User: How does a binder cover a site that mixes exposed strands and tyrosine rings with both acidic and basic side chains? My target is an MbtH domain protein from an unclassified Chitinophaga, and I have an 88-residue minibinder.

Target: MKDELVEILSTPGPVTCIRPEKSREALQQCIRRNYVHLLFEASGTELSMQLFRPECRLEAPDAGGVIRLVGTLNINYQPVKCVADINSATCEGTGYLTTVSTEAYQQMSGK

Starting binder: QILYSYEFEAEDVDEEDFDEAPRDFMRLADEEFGIDIFPPPPPFSQFHNNIFRLPDGNYVHVEVQLFDDDDDDDDDDDYLLFRITVFR

The two are predicted to dock like this:
């Protein structure tokens, strides 16, 4: 791990989708735009990620189901993958980062 | 902890703005925060979401998000978000 922030956020911890607001409707719009925002509660760090839909699980069978958000971002020129399991009704869950190769990042970020 | 943030959103962005606007935004960010992003690696379309560590130990989060809504047959297809956030 090269950057201290990546190391800190690699430990699974509580996350919340609060931007633009903490609501199911706002979360659904972010997912529709393929770009979601997470607050990592332990450190107070806000991150955003481009979703990698093949690893996501976006359809909950009922209201309040858990969705899996997987996406990518760069931190200090280091590509990372973020995995978060989010209760779609509360917008709360658990998330973490892991590093990925530049090749994996490009495949995950492909349009 | 967020120290400050700045945000700009636009809809109906044409193709020419997808390239020039992110470059201009990144130039402003470099001038403001002294991060060495010049010359940035092309293309800007891959510069969606970056966090940089500043010399003082703070971070700056620079976001450029482009979305082309291909399921919408109205003329509001495109969405652009620019956001910059300094945090500790």
């Amino acid at each position: 791990m090269k950057d201290e922030l990546v190391e800190i956020l690699s430990t699974p911890g509580p996350v919340t989708c609060i931007r633009p607001e903490k609501s199911r409707e706002a979360l659904q719009q972010c997912i529709r735009r393929n770009y979601v925002h997470l607050l990592f509660e332990a450190s107070g760090t806000e991150l955003s990620m481009q979703l990698f839909r093949p690893e996501c699980r976006l359809e909950a069978p009922d209201a309040g189901g858990v969705i899996r958000l997987v996406g990518t971002l760069n931190i200090n020129y280091q590509p990372v993958k973020c995995v978060a399991d989010i209760n779609s009704a509360t917008c709360e869950g658990t998330g973490y980062l892991t590093t990925v190769s530049t090749e994996a990042y490009q495949q995950m970020s492909g349009k | 902890q967020i120290l400050y943030s700045y945000e700009f959103e636009a809809e109906d962005v044409d193709e020419e703005d997808f390239d020039e606007a992110p470059r201009d935004f990144m130039r402003l960010a470099d001038e403001e925060f002294g991060i060495d992003i010049f010359p940035p690696p092309p293309p800007f379309s891959q510069f969606h979401n970056n966090i940089f560590r500043l010399p003082d130990g703070n971070y700056v989060h620079v976001e450029v998000q482009l979305f082309d809504d291909d399921d919408d047959d109205d003329d509001d297809d495109d969405y652009l978000l620019f956001r910059i956030t300094v945090f500790r």

Expert: It has to satisfy backbone hydrogen bonds, cover the rings and accommodate the charges all at once. Here the binder's second strand pairs with the backbone of target N74 and N76, while its third and fourth strands reach target R19, R33 and Y35. Everything said here about structures and binding is computed, not measured.

User: Binder F52 rests on target Y77, while binder E63 forms a salt bridge with target R19 and hydrogen bonds with Y35 and S48. Should I expect F52L/E63K to boost binding?

Expert: No, expect a decline. L52 still meets Y77, but K63 trades those polar links for a hydrogen bond to target H37. A positive charge near R19 is a plausible cause, though the swaps are not tested separately. The starting binder remains the parent sequence, the one each new design builds on.

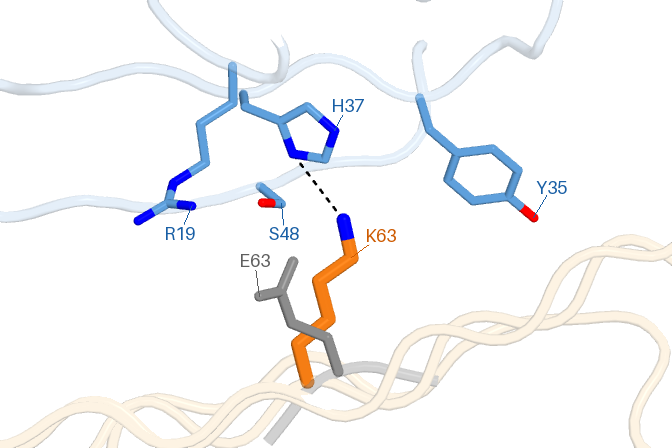
E63K beside target R19, Y35, H37 and S48, with the old side chain gray, the new one orange and target residues blue. Only one of the repeated predictions is pictured each time, with dashes for its possible hydrogen bonds; a bond that most other predictions lack is treated as absent in the text.

User: In the second strand, binder N50 grazes target N74, and F52 lies on target Y77. What does N50S/F52I do to affinity?

Expert: It raises predicted affinity, and this design becomes the parent sequence. Both positions keep their partners, while binder I35 gains a backbone hydrogen bond to target Y77 and binder F47 settles on target Y35. Isoleucine favors strands, so it may help seat this one.

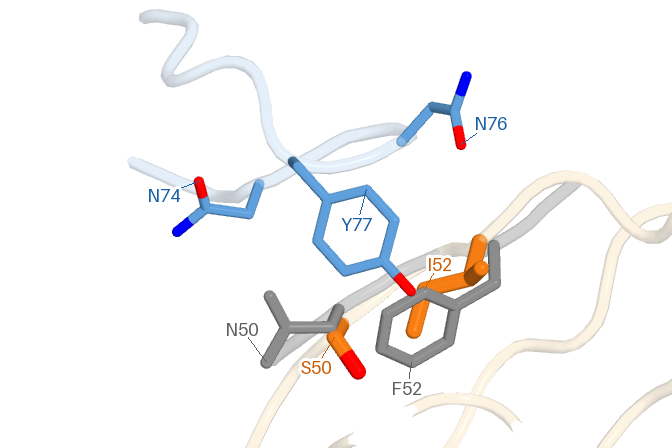
N50S/F52I near target N74, N76 and Y77.

User: Neither binder P43, in a loop, nor D77, in the fourth strand, has a lasting target contact. Is P43E/D77L likely to harm binding?

Expert: No, it is predicted to help, and both swaps carry forward. Neither new residue engages the target, so the contacts do not explain the gain.

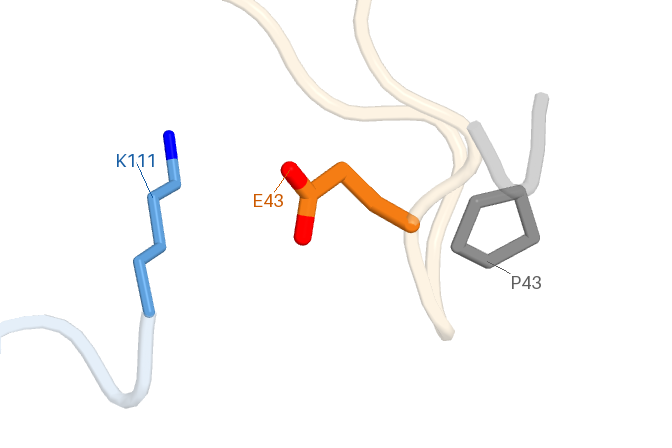
P43E and target K111, with the old binder overlaid on the new pose.

User: Binder Y4 and P39 make no regular contact, and H48 only brushes target Y35. Should I expect Y4E/P39R/H48G to boost binding?

Expert: No, expect a steep decline. The new residues find no partners, binder F47 leaves target Y35, and binder Q65 loses its hydrogen bond to the target R33 backbone. Glycine and glutamate may weaken the binder's strands, but the blame cannot be assigned.

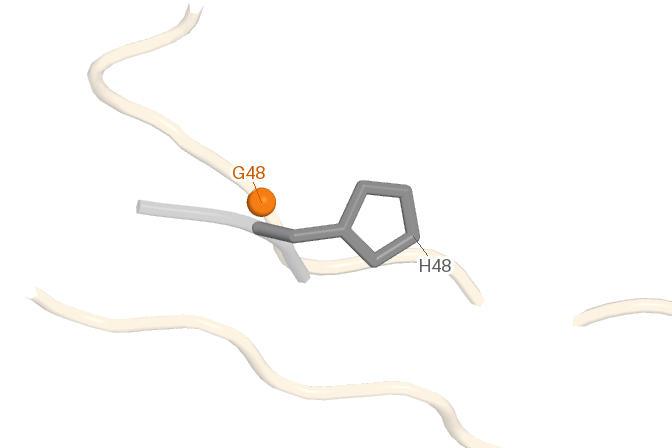
H48G, with no target residue near enough to draw.

User: Binder E9 skims target P20. Binder I51 sits against target L47 and I75 and pairs with the backbone of N74 and N76. Is E9H/I51H likely to be harmful?

Expert: No, it is predicted to be neutral, so the parent sequence stays. H51 keeps the pairing, reaches target L73 and adds hydrogen bonds to the target backbone at S48 and N74. These may only repay the cost of burying a polar ring.

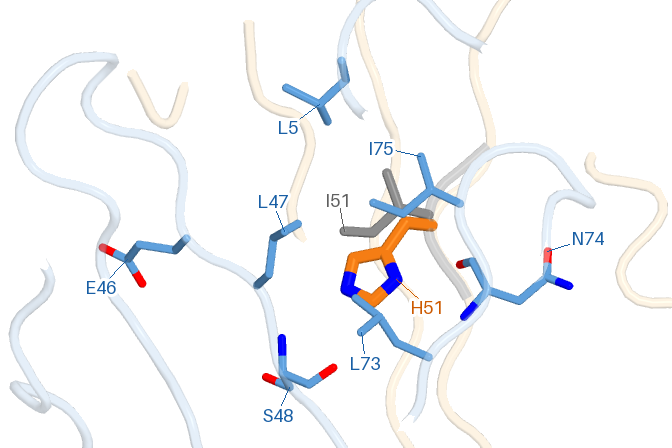
I51H among target L47, S48, L73, N74 and I75.

User: Binder I2 grazes target R19 and E46, F47 covers target Y35 and Q50, and Y79 lies against target R33. What does I2Y/F47S/Y79E do to affinity?

Expert: It reduces modelled affinity. Y2 gains a hydrogen bond to E46, but S47 and E79 give up the packing that the rings supply, which probably outweighs it.

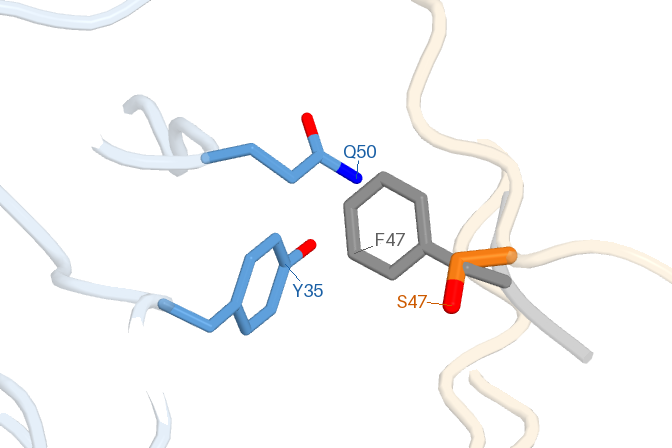
F47S beside target Y35 and Q50.

User: Binder S5 has no settled contact, E9 skims target P20, and I52 meets target Y77. Should I expect S5V/E9T/I52Y to boost binding?

Expert: Yes, a boost is predicted, making this the parent sequence. Y52 stays on Y77, binder F38 now rests on target N74 and Y77, and binder R53 forms a salt bridge with target D3. Tyrosine may organize an aromatic cluster, while V5 and T9, both off the interface, may steady the first strand.

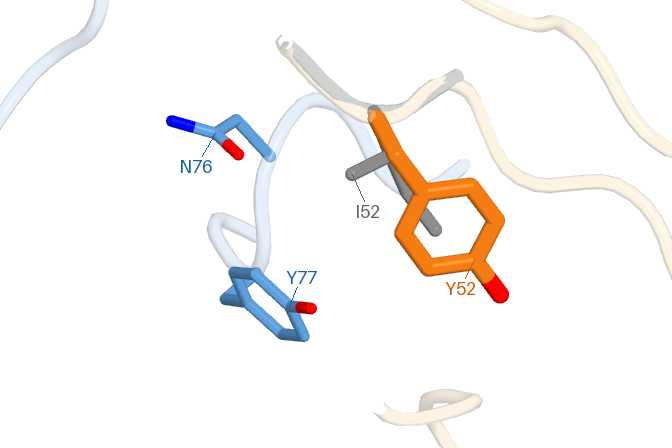
I52Y beside target N76 and Y77.

User: The backbone of binder D36 bonds to target Y77, and binder E63 links target R19, Y35 and S48. Is D36M/E63D likely to be harmful?

Expert: Yes, very harmful in the prediction. M36 keeps the backbone bond and adds packing on Y77. D63 retains the salt bridge but loses Y35 and S48, suggesting that glutamate's reach matters as well as its charge.

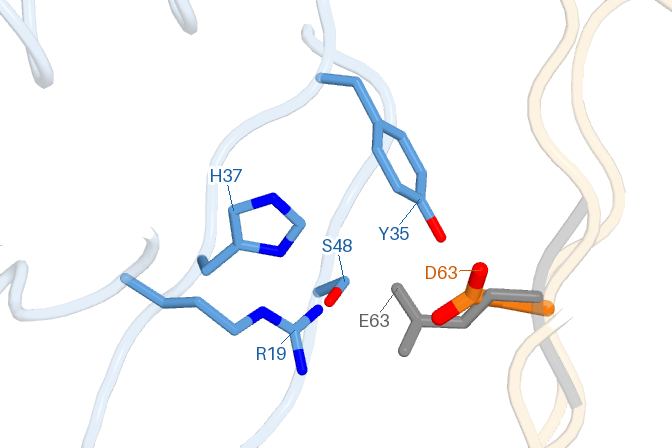
E63D with target R19, Y35, H37 and S48.

User: Binder F67 leans on target R32 and R33, and binder Y79 also meets R33. What does F67Y/Y79V do to affinity?

Expert: It sharply reduces predicted affinity. V79 loses R33, and Y67 shifts from R32 toward target Y35, where binder F47 and E63 lose their packing. Either the missing ring or the added hydroxyl could unsettle this patch.

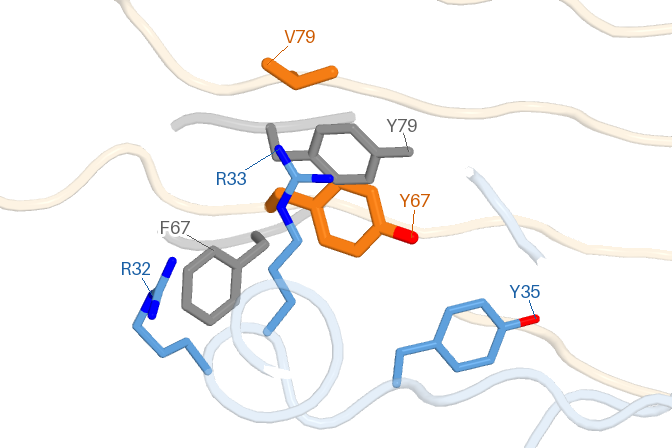
F67Y/Y79V near target R32, R33 and Y35.

User: Binder N49 hydrogen-bonds to target Y35 and the S48 backbone, while binder H61 lightly touches target Y35 and E46 through S48. Should I expect N49V/H61R to boost binding?

Expert: No, expect a large decline. V49 gains backbone pairing with target N74, and R61 forms a salt bridge with E46. However, valine cannot replace asparagine's side-chain bonds, and R61 sits near the positive target R19. Both could be costly.

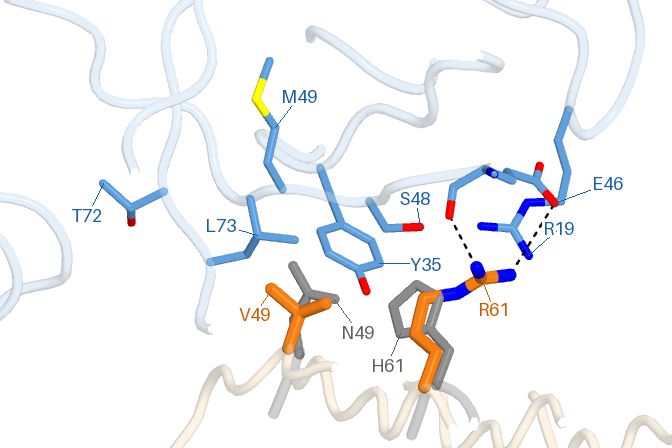
N49V/H61R among target R19, Y35, E46, S48 and L73.

User: Binder P39 brushes target N74 and Y105, and F67 covers target R32 and R33. Is P39L/F67S likely to be harmful?

Expert: Yes, weaker binding is expected. Neither new residue holds a contact, binder F38 leaves target N74 and Y77, and binder D69 loses its salt bridge to R32. Serine is probably too small to cover the arginines.

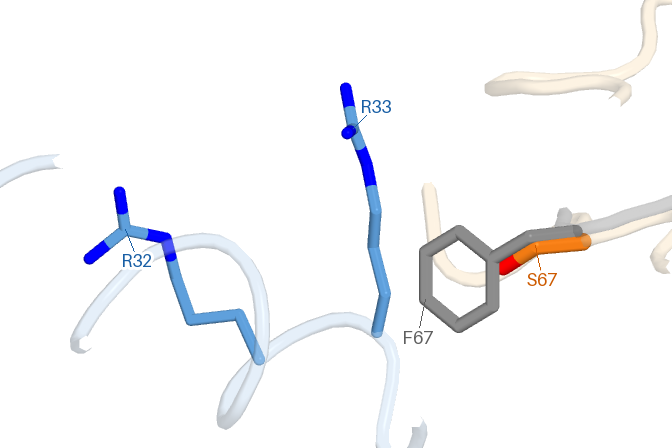
F67S beside target R32 and R33.

User: What does P39M/E63W do to affinity? It replaces that same lightly touching proline and the glutamate bonded to target R19, Y35 and S48.

Expert: It greatly reduces expected affinity. No reliable bound arrangement emerges, so there are no new contacts to interpret. A bulky, uncharged ring presumably fits this polar spot poorly.

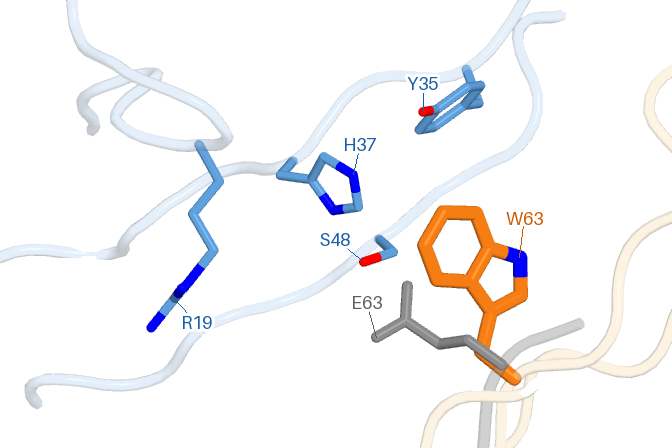
E63W with target R19, Y35, H37 and S48.

User: Binder F38 rests on target N74 and Y77, and binder R83 lies against target R19 despite their like charges. Should I expect F38L/R83K to boost binding?

Expert: No, expect a decline. L38 keeps both partners, while K83 remains near R19 without packing against it. Lysine may keep the repulsion while giving up the contact that arginine's flat end offers.

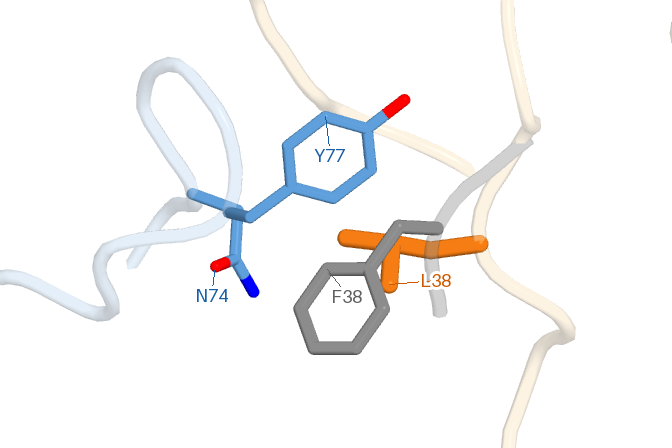
F38L beside target N74 and Y77.

User: In the binder's loops, I35 grazes target Y77, P39 brushes target N74 and Y105, and D69 forms a salt bridge with target R32. What does I35L/P39L/D69Y do to affinity?

Expert: It leaves predicted affinity about the same, and the parent sequence stays. Y69 lies on target R32 and R33 and hydrogen-bonds to Q29, while L35 takes over the backbone bond to Y77 from binder D36. The gains may offset losing the salt bridge and binder F38's contacts. Tolerance of P39L here also points toward F67S as the earlier problem.

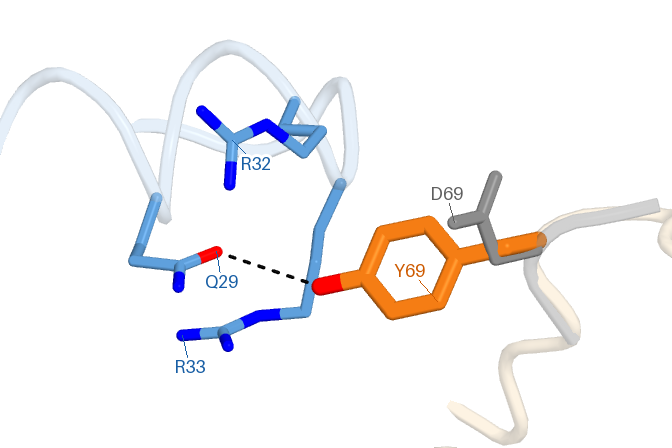
D69Y near target Q29, R32 and R33.

User: Is P39Y/Y79V likely to be harmful, given binder P39's faint contact with target N74 and Y105, and binder Y79's packing on target R33?

Expert: Yes, it is predicted to hurt. Y39 reaches target Y77, but binder F38 loses its place there, and V79 scarcely meets R33. Both designs containing Y79V decline, which suggests valine is too short.

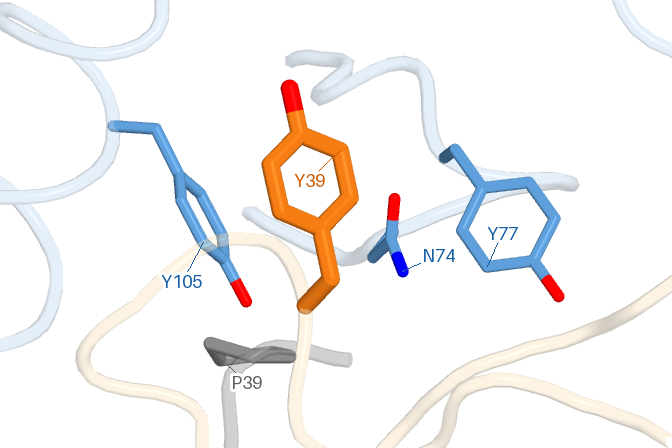
P39Y among target N74, Y77 and Y105.

User: Binder I35 only skims target Y77, as binder H61 does target Y35 and E46 through S48. Should I expect I35V/H61D to boost binding?

Expert: No, expect a decline. V35 still skims Y77, and D61 grazes only E46. The two acids might repel, but such faint contacts explain little.

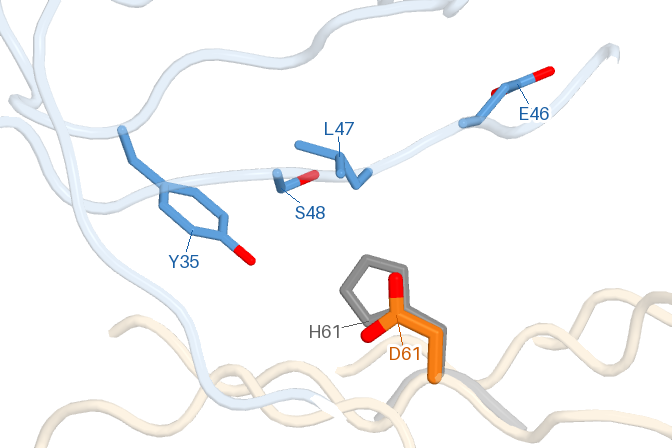
H61D near target Y35, E46, L47 and S48.

User: Binder D36 bonds through its backbone to target Y77, F38 covers target N74 and Y77, and N49 bonds to target Y35 and S48. What does D36M/F38A/N49D do to affinity?

Expert: It reduces computed affinity severely. M36 keeps its bond, but A38 loses contact, and D49 keeps the Y35 hydrogen bond while losing the one to the S48 backbone. Aspartate lacks asparagine's hydrogen-bond donor, which may compound the loss of the ring.

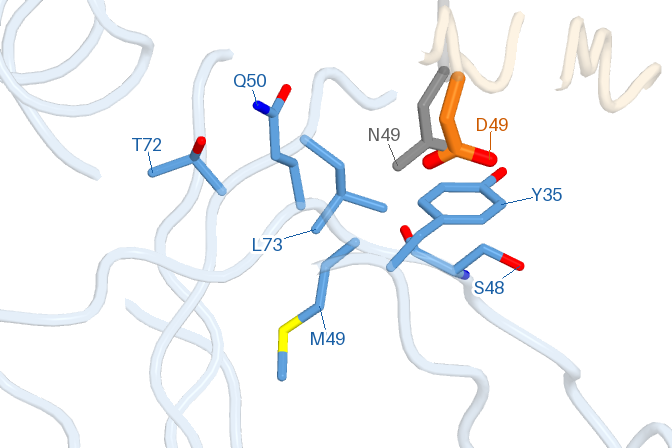
N49D among target Y35, S48, M49 and Q50.

User: Binder I51 pairs with target N74 and N76 and touches I75, while binder Y79 rests on target R33. Is I51V/Y79E likely to be harmful?

Expert: Yes, a large loss is predicted. V51 preserves those contacts and E79 forms a salt bridge with R33, but binder Q65 loses the R33 backbone and binder F47 leaves target Y35. A charge pair seems a poor substitute for the ring, although the smaller valine may contribute.

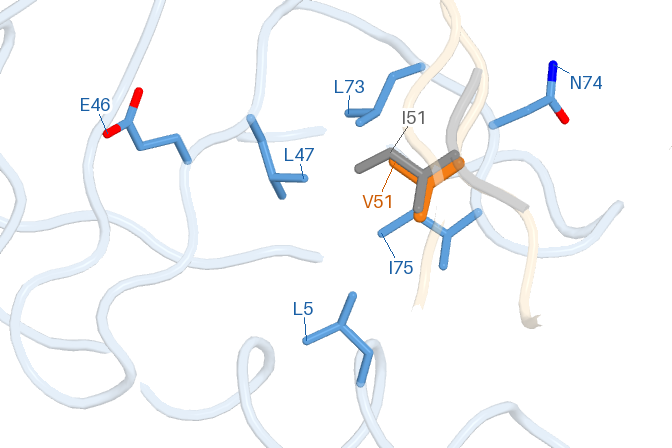
I51V among target L47, L73, N74 and I75.

User: Which design comes out best overall?

Expert: The one carrying S5V/E9T/P43E/N50S/F52Y/D77L relative to the start. It is predicted to bind far better, and its interface is modelled with confidence.

Final binder: QILYVYEFTAEDVDEEDFDEAPRDFMRLADEEFGIDIFPPPPEFSQFHNSIYRLPDGNYVHVEVQLFDDDDDDDDDLDYLLFRITVFR

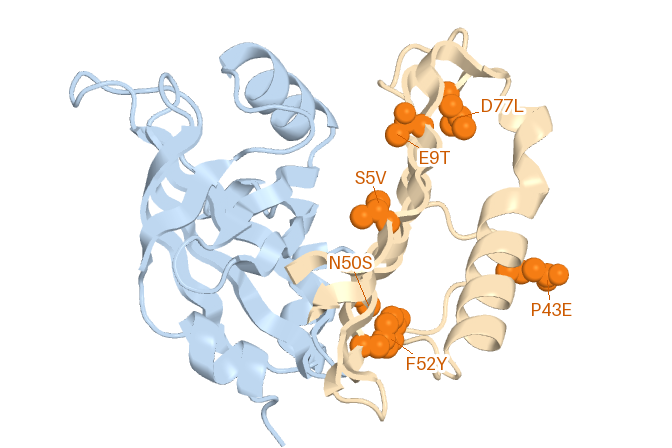
The final complex, with the target pale blue, the binder pale orange and side chains that differ from the start as orange spheres.

User: What does this target want from a binder?

Expert: The predictions favor a paired strand and a polar center flanked by aromatic rings, though the grouped swaps make each residue's role an inference. Binder I51 supplies the backbone pairing with target N74 and N76, and histidine appears tolerable there. At the center, binder E63 has the charge and length to join target R19, Y35 and S48, while binder N49 offers an amide to Y35 and the S48 backbone.

Around them, the favored binder rings are F38 and Y52 on target Y77, F47 on target Y35, and F67 and Y79 on target R33. Binder R53, Y59 and F87 cover the patch around target D3 and L5, but no swap tests them.

The predictions argue against shortening, enlarging or reversing the charge of binder E63, removing the amide at 49, placing a charge at 61, or replacing the rings at 47, 67 and 79 with small or acidic side chains. They also discourage adding a salt bridge at the expense of existing packing and hydrogen bonds.